# Designing a minibinder for a halobacterial DUF7344 protein

A helical phenylalanine, flanked by tyrosines and charged residues, lies at the centre of this site on the target, a DUF7344 domain-containing protein from Halobacteria. The structures and binding effects described here, however plausible, are computed rather than measured.

Target: MDGDQLSLDTVFDLLSHSRRRHALAVLGNYDEPMTLADLADEVAVRQHEASLDEISAEEVADIYFRLYHKDVPKLTAADVVAYDQERDLVAADDNLDQCLEHFPARDE

Starting binder: SKESFRVFLVDLYRRLLERVEGELREEVERVFEELFEELEGARSARDVRRVQKKLLRHRRLFPPVYAEEDD

Predicted structure:
Amino acid sequence: MDGDQLSLDTVFDLLSHSRRRHALAVLGNYDEPMTLADLADEVAVRQHEASLDEISAEEVADIYFRLYHKDVPKLTAADVVAYDQERDLVAADDNLDQCLEHFPARDE
Amino acid sequence: SKESFRVFLVDLYRRLLERVEGELREEVERVFEELFEELEGARSARDVRRVQKKLLRHRRLFPPVYAEEDD
């Protein structure tokens, strides 16, 4: 049990890809679980710096499946997020705050 | 667009069929036949996005094809 802290090497590995940083930033701003589909929409908005209707449907699908098959498993294994496969719900887990501490400019 | 999303779906479908067999393959074929039918009837960007969201609901049928391409 006990809040197992991540090694710094693990934290920096998790933060090494912008898609994961965007996903964690979105989850840090929400008080409740959100669907992975909605998370993919929010990541796309941040990644392309554009409104959702300006981003192609296939680009959003691409982001979703990369989150689904690669990022979410990596983040759940590190207790950074929790994922409910049946409901497609992702939420912050115990170690999200540790990852957020190492984001470059988290003022405000 | 409808055209660019169709190209995406065709490519995804082909990749999936190379990786699935038996009952899973039949289910993937069934799902994609439905998705292609809905896409052909799409008349707006909203319709295309509806098809895209429907694709995501079937995520559990798909082996990880993107995990191998992220490099």

Target residues are always labelled as such; all others belong to the 71-residue binder. Each candidate is built from, and compared with, the best design so far.

## Leucine 55 to phenylalanine, glutamate 69 to aspartate

Is binding increased, decreased or unchanged?

Prediction: Greatly decreased. Leu55 originally rests against target Phe65, while Glu69 grazes target Arg66. The candidate cannot be placed reliably, leaving the cause unclear.

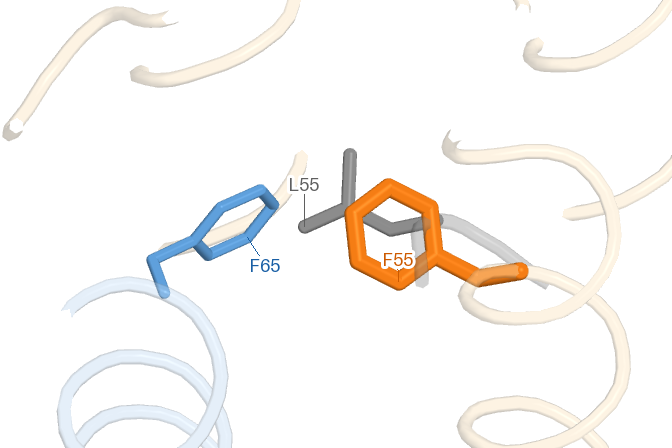
Leucine 55 to phenylalanine beside target Phe65, with the old side chain gray, the new orange and the target blue. Throughout, dashed lines are the polar contacts of just the one model drawn; the text follows the consensus of the predictions, so the two can differ.

## Serine 4 to glutamine, arginine 60 to lysine

Is this candidate worth pursuing?

Prediction: No, it binds worse. Lys60 gains a salt bridge to target Glu86, but Gln4 loses serine's hydrogen bond to target Glu58, and Asp70 loses its bridges to target Arg19 and Arg66.

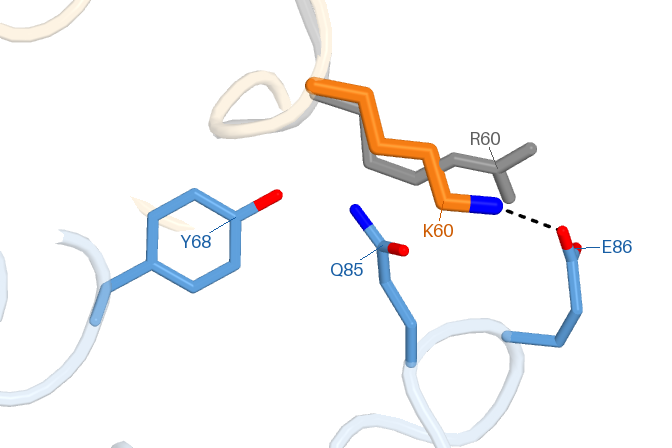
Arginine 60 to lysine near target Gln85 and Glu86.

## Phenylalanine 62 to tyrosine, aspartate 70 to leucine

Does this make a better or worse binder?

Prediction: A much worse binder. Uncharged Leu70 cannot keep the salt bridges to target Arg19, Arg66 and Lys70. Position 62 also loses its backbone hydrogen bond to target His69.

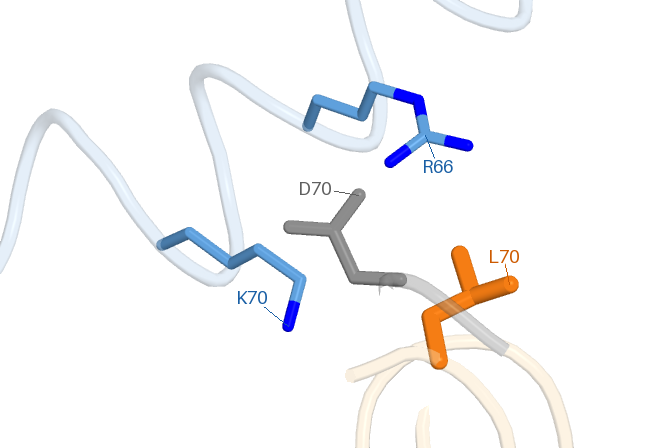
Aspartate 70 to leucine near target Arg66 and Lys70.

## Serine 4 to aspartate, leucine 56 to phenylalanine

Does the binder attach better than before?

Prediction: No, less well. Phe56 retains leucine's contacts and reaches target Ala37. However, Asp4 replaces a hydrogen bond to target Glu58 with a nearby negative charge, probably causing repulsion.

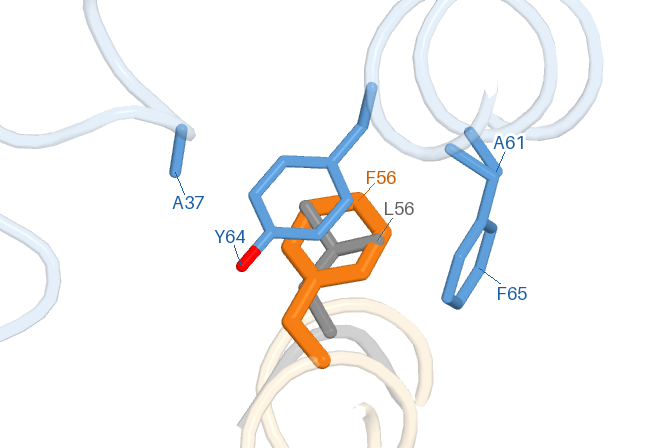
Leucine 56 to phenylalanine among target Ala37, Ala61, Tyr64 and Phe65.

## Lysine 53 to asparagine, arginine 60 to threonine

Do these mutations weaken binding?

Prediction: Yes, greatly. Thr60 still meets target Gln85, but the shorter, neutral Asn53 loses the salt bridge to target Asp41, a plausible cause.

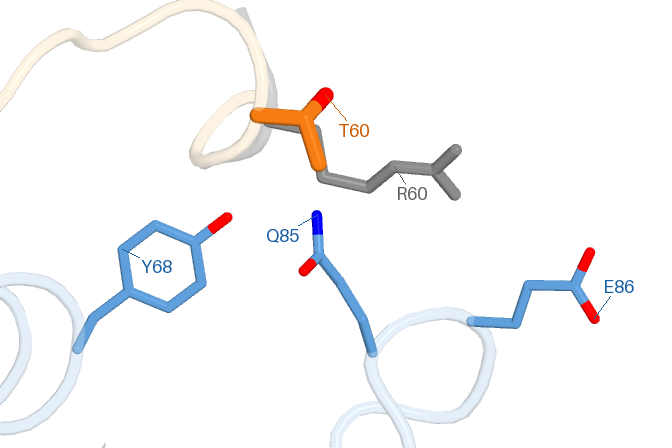
Arginine 60 to threonine near target Tyr68 and Gln85.

## Glutamine 52 to isoleucine, arginine 60 to threonine

Does binding rise, fall or hold?

Prediction: It falls sharply. Gln52 originally lies against target Ala57, and Arg60 against target Gln85. No dependable arrangement emerges to explain the loss.

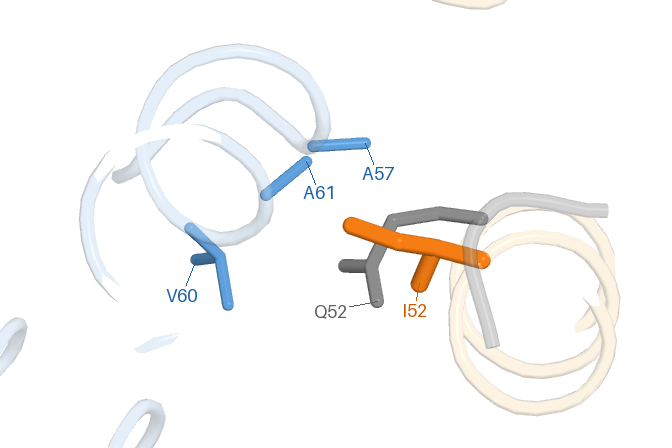
Glutamine 52 to isoleucine near target Ala57 and Ala61.

## Leucine 55 to lysine, arginine 60 to lysine

Is this pair worth keeping?

Prediction: No, it binds far worse. Its placement is uncertain, but putting a charge where leucine covers target Phe65 may spoil a nonpolar contact.

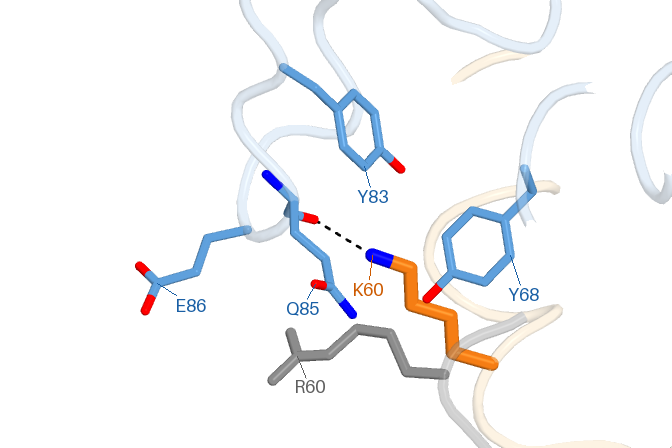
Arginine 60 to lysine near target Tyr68, Tyr83 and Gln85.

## Phenylalanine 8 to tyrosine, arginine 59 to glutamine

Is the result a better or worse binder?

Prediction: Far worse, with no reliable bound structure. Tyr8 adds a hydroxyl to a ring that contacts target Glu58 and Ala61. Glutamine cannot reproduce Arg59's salt bridge to target Asp88 and may not reach target Tyr64 and Tyr83.

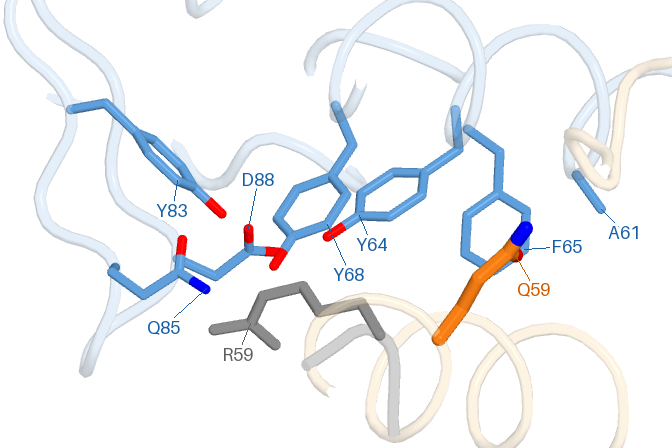
Arginine 59 to glutamine, overlaid on the earlier pose, near target Tyr64, Tyr83 and Asp88.

## Lysine 53 to valine, aspartate 70 to phenylalanine

Does this candidate attach more firmly?

Prediction: No, less firmly. Neither nonpolar replacement finds a lasting partner. Position 53 loses its salt bridge to target Asp41, and position 70 those to target Arg19, Arg66 and Lys70.

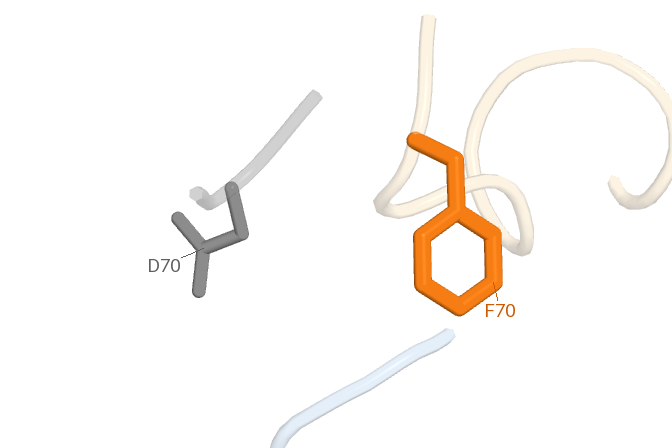
Aspartate 70 to phenylalanine, with no target residue close enough to draw.

## Phenylalanine 8 to tryptophan, phenylalanine 62 to methionine

Does this pair weaken binding?

Prediction: No, it strengthens it. The larger Trp8 stays against target Glu58 and Ala61, flexible Met62 stays against target Phe65, and Gln52 now reaches target Ala61. Closer packing may outweigh lost hydrogen bonds to target Tyr64 and His69, though neither mutation can be credited alone. Both carry forward.

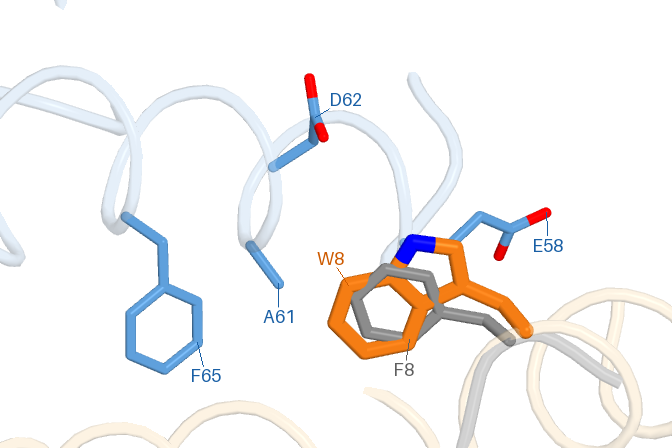
Phenylalanine 8 to tryptophan near target Glu58 and Ala61.

## Phenylalanine 5 to leucine, leucine 55 to methionine

Is binding increased, decreased or unchanged?

Prediction: Greatly decreased. The smaller Leu5 keeps contact with target Glu58 but loses target Ala57, while Met55 still meets target Phe65. These modest changes do not fully explain the drop.

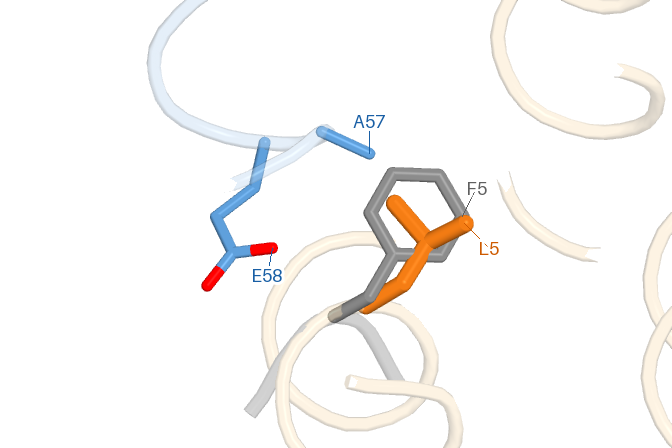
Phenylalanine 5 to leucine beside target Ala57 and Glu58.

## Arginine 49 to alanine, alanine 67 to glutamine

Is this candidate worth pursuing?

Prediction: Not for binding, which is about unchanged. Ala49 gives up hydrogen bonds to the backbone of target Leu52 and Ile55, while Gln67 reaches target His69. The effects may be small or may cancel; neither mutation is kept.

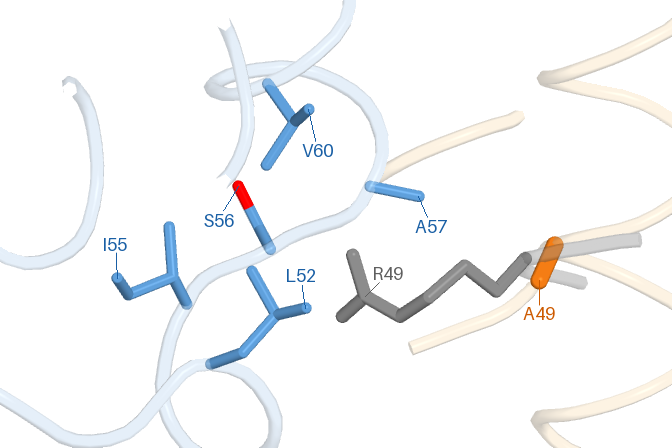
Arginine 49 to alanine near target Leu52 and Ile55.

## Proline 64 to isoleucine, aspartate 70 to threonine

Does the binder become better or worse?

Prediction: Neither; it stays comparable. Ile64 loses only a faint contact with target His69. Thr70 gives up salt bridges to target Arg19 and Arg66, suggesting these are dispensable. The pair is not kept.

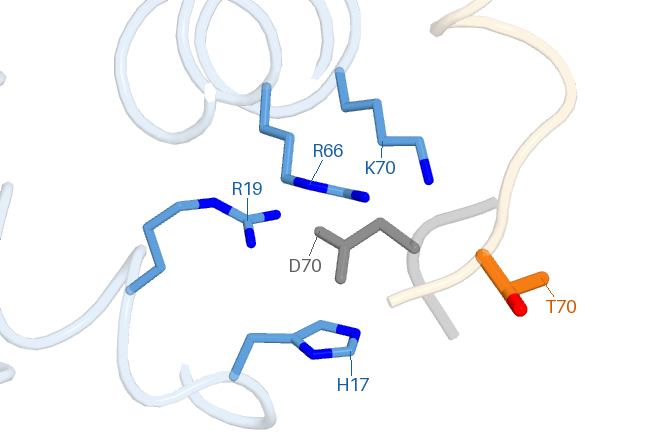
Aspartate 70 to threonine near target His17, Arg19, Arg66 and Lys70.

## Arginine 59 to glutamate, methionine 62 to leucine

Does the binder attach better afterwards?

Prediction: No, less well. Reversing the charge at 59 removes the salt bridge to target Asp88 and hydrogen bonds to target Tyr83 and Gln85. Leu62's added contact with target His69 apparently cannot compensate.

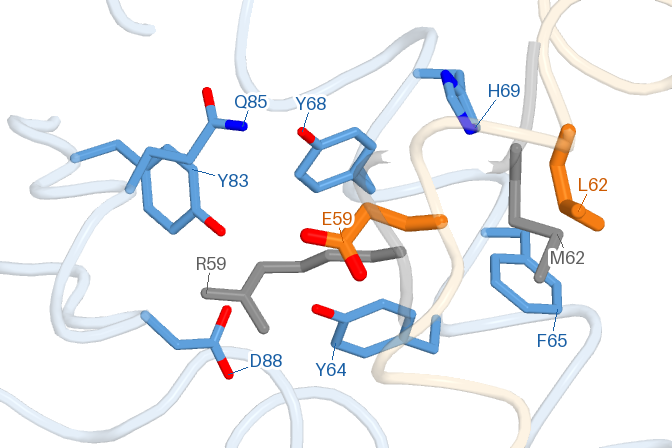
Arginine 59 to glutamate and methionine 62 to leucine near target Phe65, His69 and Asp88.

## Glutamine 52 to phenylalanine, leucine 55 to serine

Do these mutations weaken binding?

Prediction: Yes, severely, and the bound arrangement is uncertain. A phenylalanine side chain cannot replace Gln52's hydrogen bond to the backbone of target Ala57, and small, polar serine probably covers target Phe65 poorly.

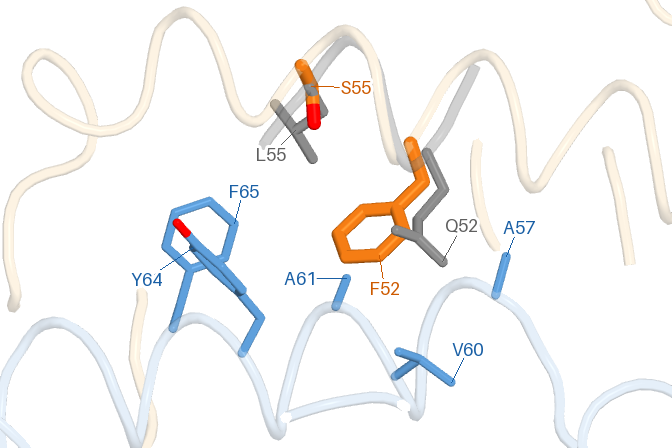
Glutamine 52 to phenylalanine and leucine 55 to serine near target Ala57 and Phe65.

## Phenylalanine 5 to tyrosine, tyrosine 66 to phenylalanine

Does binding rise, fall or hold?

Prediction: It falls. One ring gains a hydroxyl and the other loses one. Tyr5 keeps the same partners, while Phe66 trades packing against target Arg66 for a backbone hydrogen bond. The contacts offer no clear explanation.

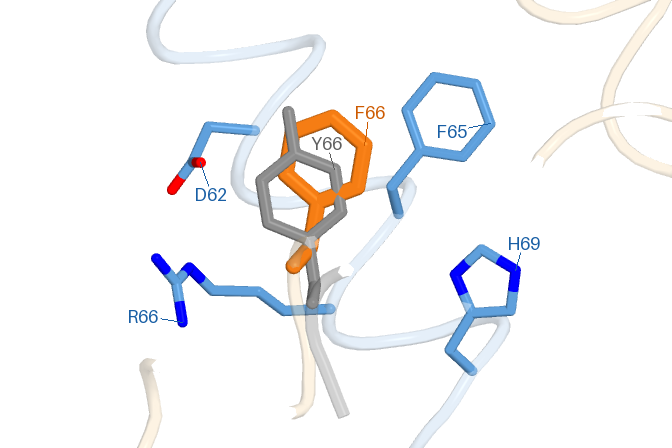
Tyrosine 66 to phenylalanine near target Asp62, Phe65 and Arg66.

## Arginine 60 to glutamate, alanine 67 to leucine

Is this pair worth keeping?

Prediction: Yes, it binds better. Where arginine simply leans on target Gln85, Glu60 accepts hydrogen bonds from target Tyr68 and Gln85. Where alanine only brushes target Lys70, the longer Leu67 settles against target His69. Either mutation could contribute, and both carry forward.

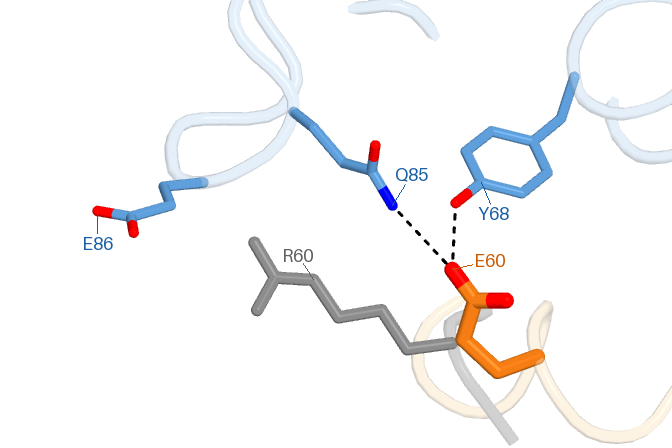
Arginine 60 to glutamate near target Tyr68 and Gln85.

## Leucine 56 to phenylalanine, arginine 59 to lysine

Does this make a better or worse binder?

Prediction: A worse binder. Lys59 preserves the salt bridge to target Asp88 but loses hydrogen bonds to target Tyr64, Tyr83 and Gln85, suggesting charge alone is insufficient. Phe56 again reaches target Ala37 while Gln52 loses packing, perhaps through crowding.

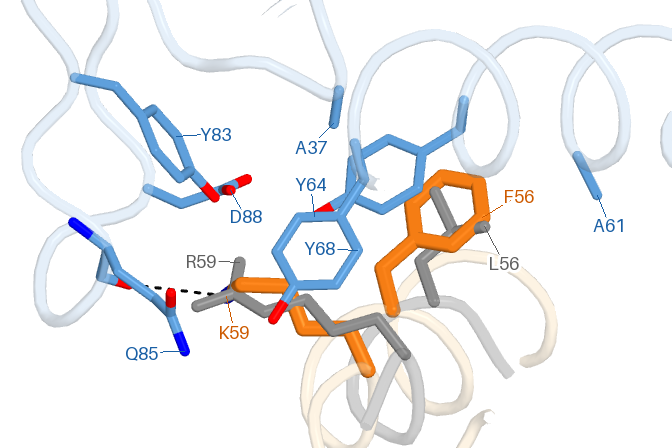
Leucine 56 to phenylalanine and arginine 59 to lysine near target Ala37, Tyr64 and Asp88.

## Valine 48 to alanine, aspartate 70 to asparagine

Does this candidate attach better?

Prediction: No, less well. Position 48 only skims target Ala57 with either side chain, and Asn70 loses a marginal contact with target Lys70. These contacts leave the decline unexplained.

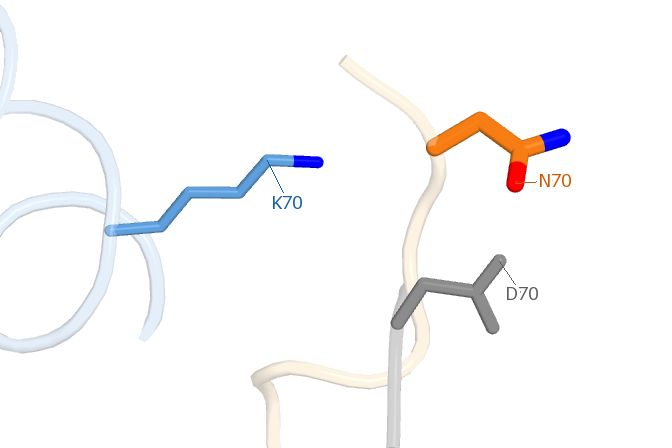
Aspartate 70 to asparagine near target Lys70.

## What does this target want from a binder?

The best design overall combines phenylalanine 8 to tryptophan, arginine 60 to glutamate, phenylalanine 62 to methionine and alanine 67 to leucine. It is predicted to bind far better than the start, with a confidently modelled interface.

Final binder: SKESFRVWLVDLYRRLLERVEGELREEVERVFEELFEELEGARSARDVRRVQKKLLRHRELMPPVYLEEDD

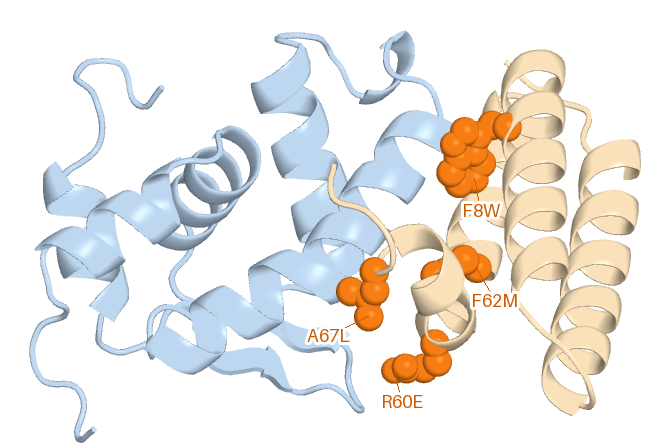
The final complex, with the target pale blue, the binder pale orange and the mutated side chains as orange spheres.

The predictions favor nonpolar cover for target Phe65, supplied by Leu55, Leu56, Met62 and the ring of Tyr66. Aromatic Phe5 and Trp8 extend that cover toward target Ala57 and Ala61, and Leu67 toward target His69.

Around this core, they favor specific polar partners: Arg59 for target Asp88 and the neighbouring tyrosines, Lys53 for target Asp41, Gln52 for the backbone of target Ala57, Ser4 for target Glu58, and Glu60 for target Tyr68 and Gln85. Positions 49 and 64 appear more tolerant, as does 70 when given threonine.

They disfavor replacing Leu55 or Arg59, enlarging Leu56, making position 52 nonpolar, neutralizing Lys53 or placing an acid beside target Glu58. Because every candidate carries paired mutations, these preferences for individual positions remain inferences.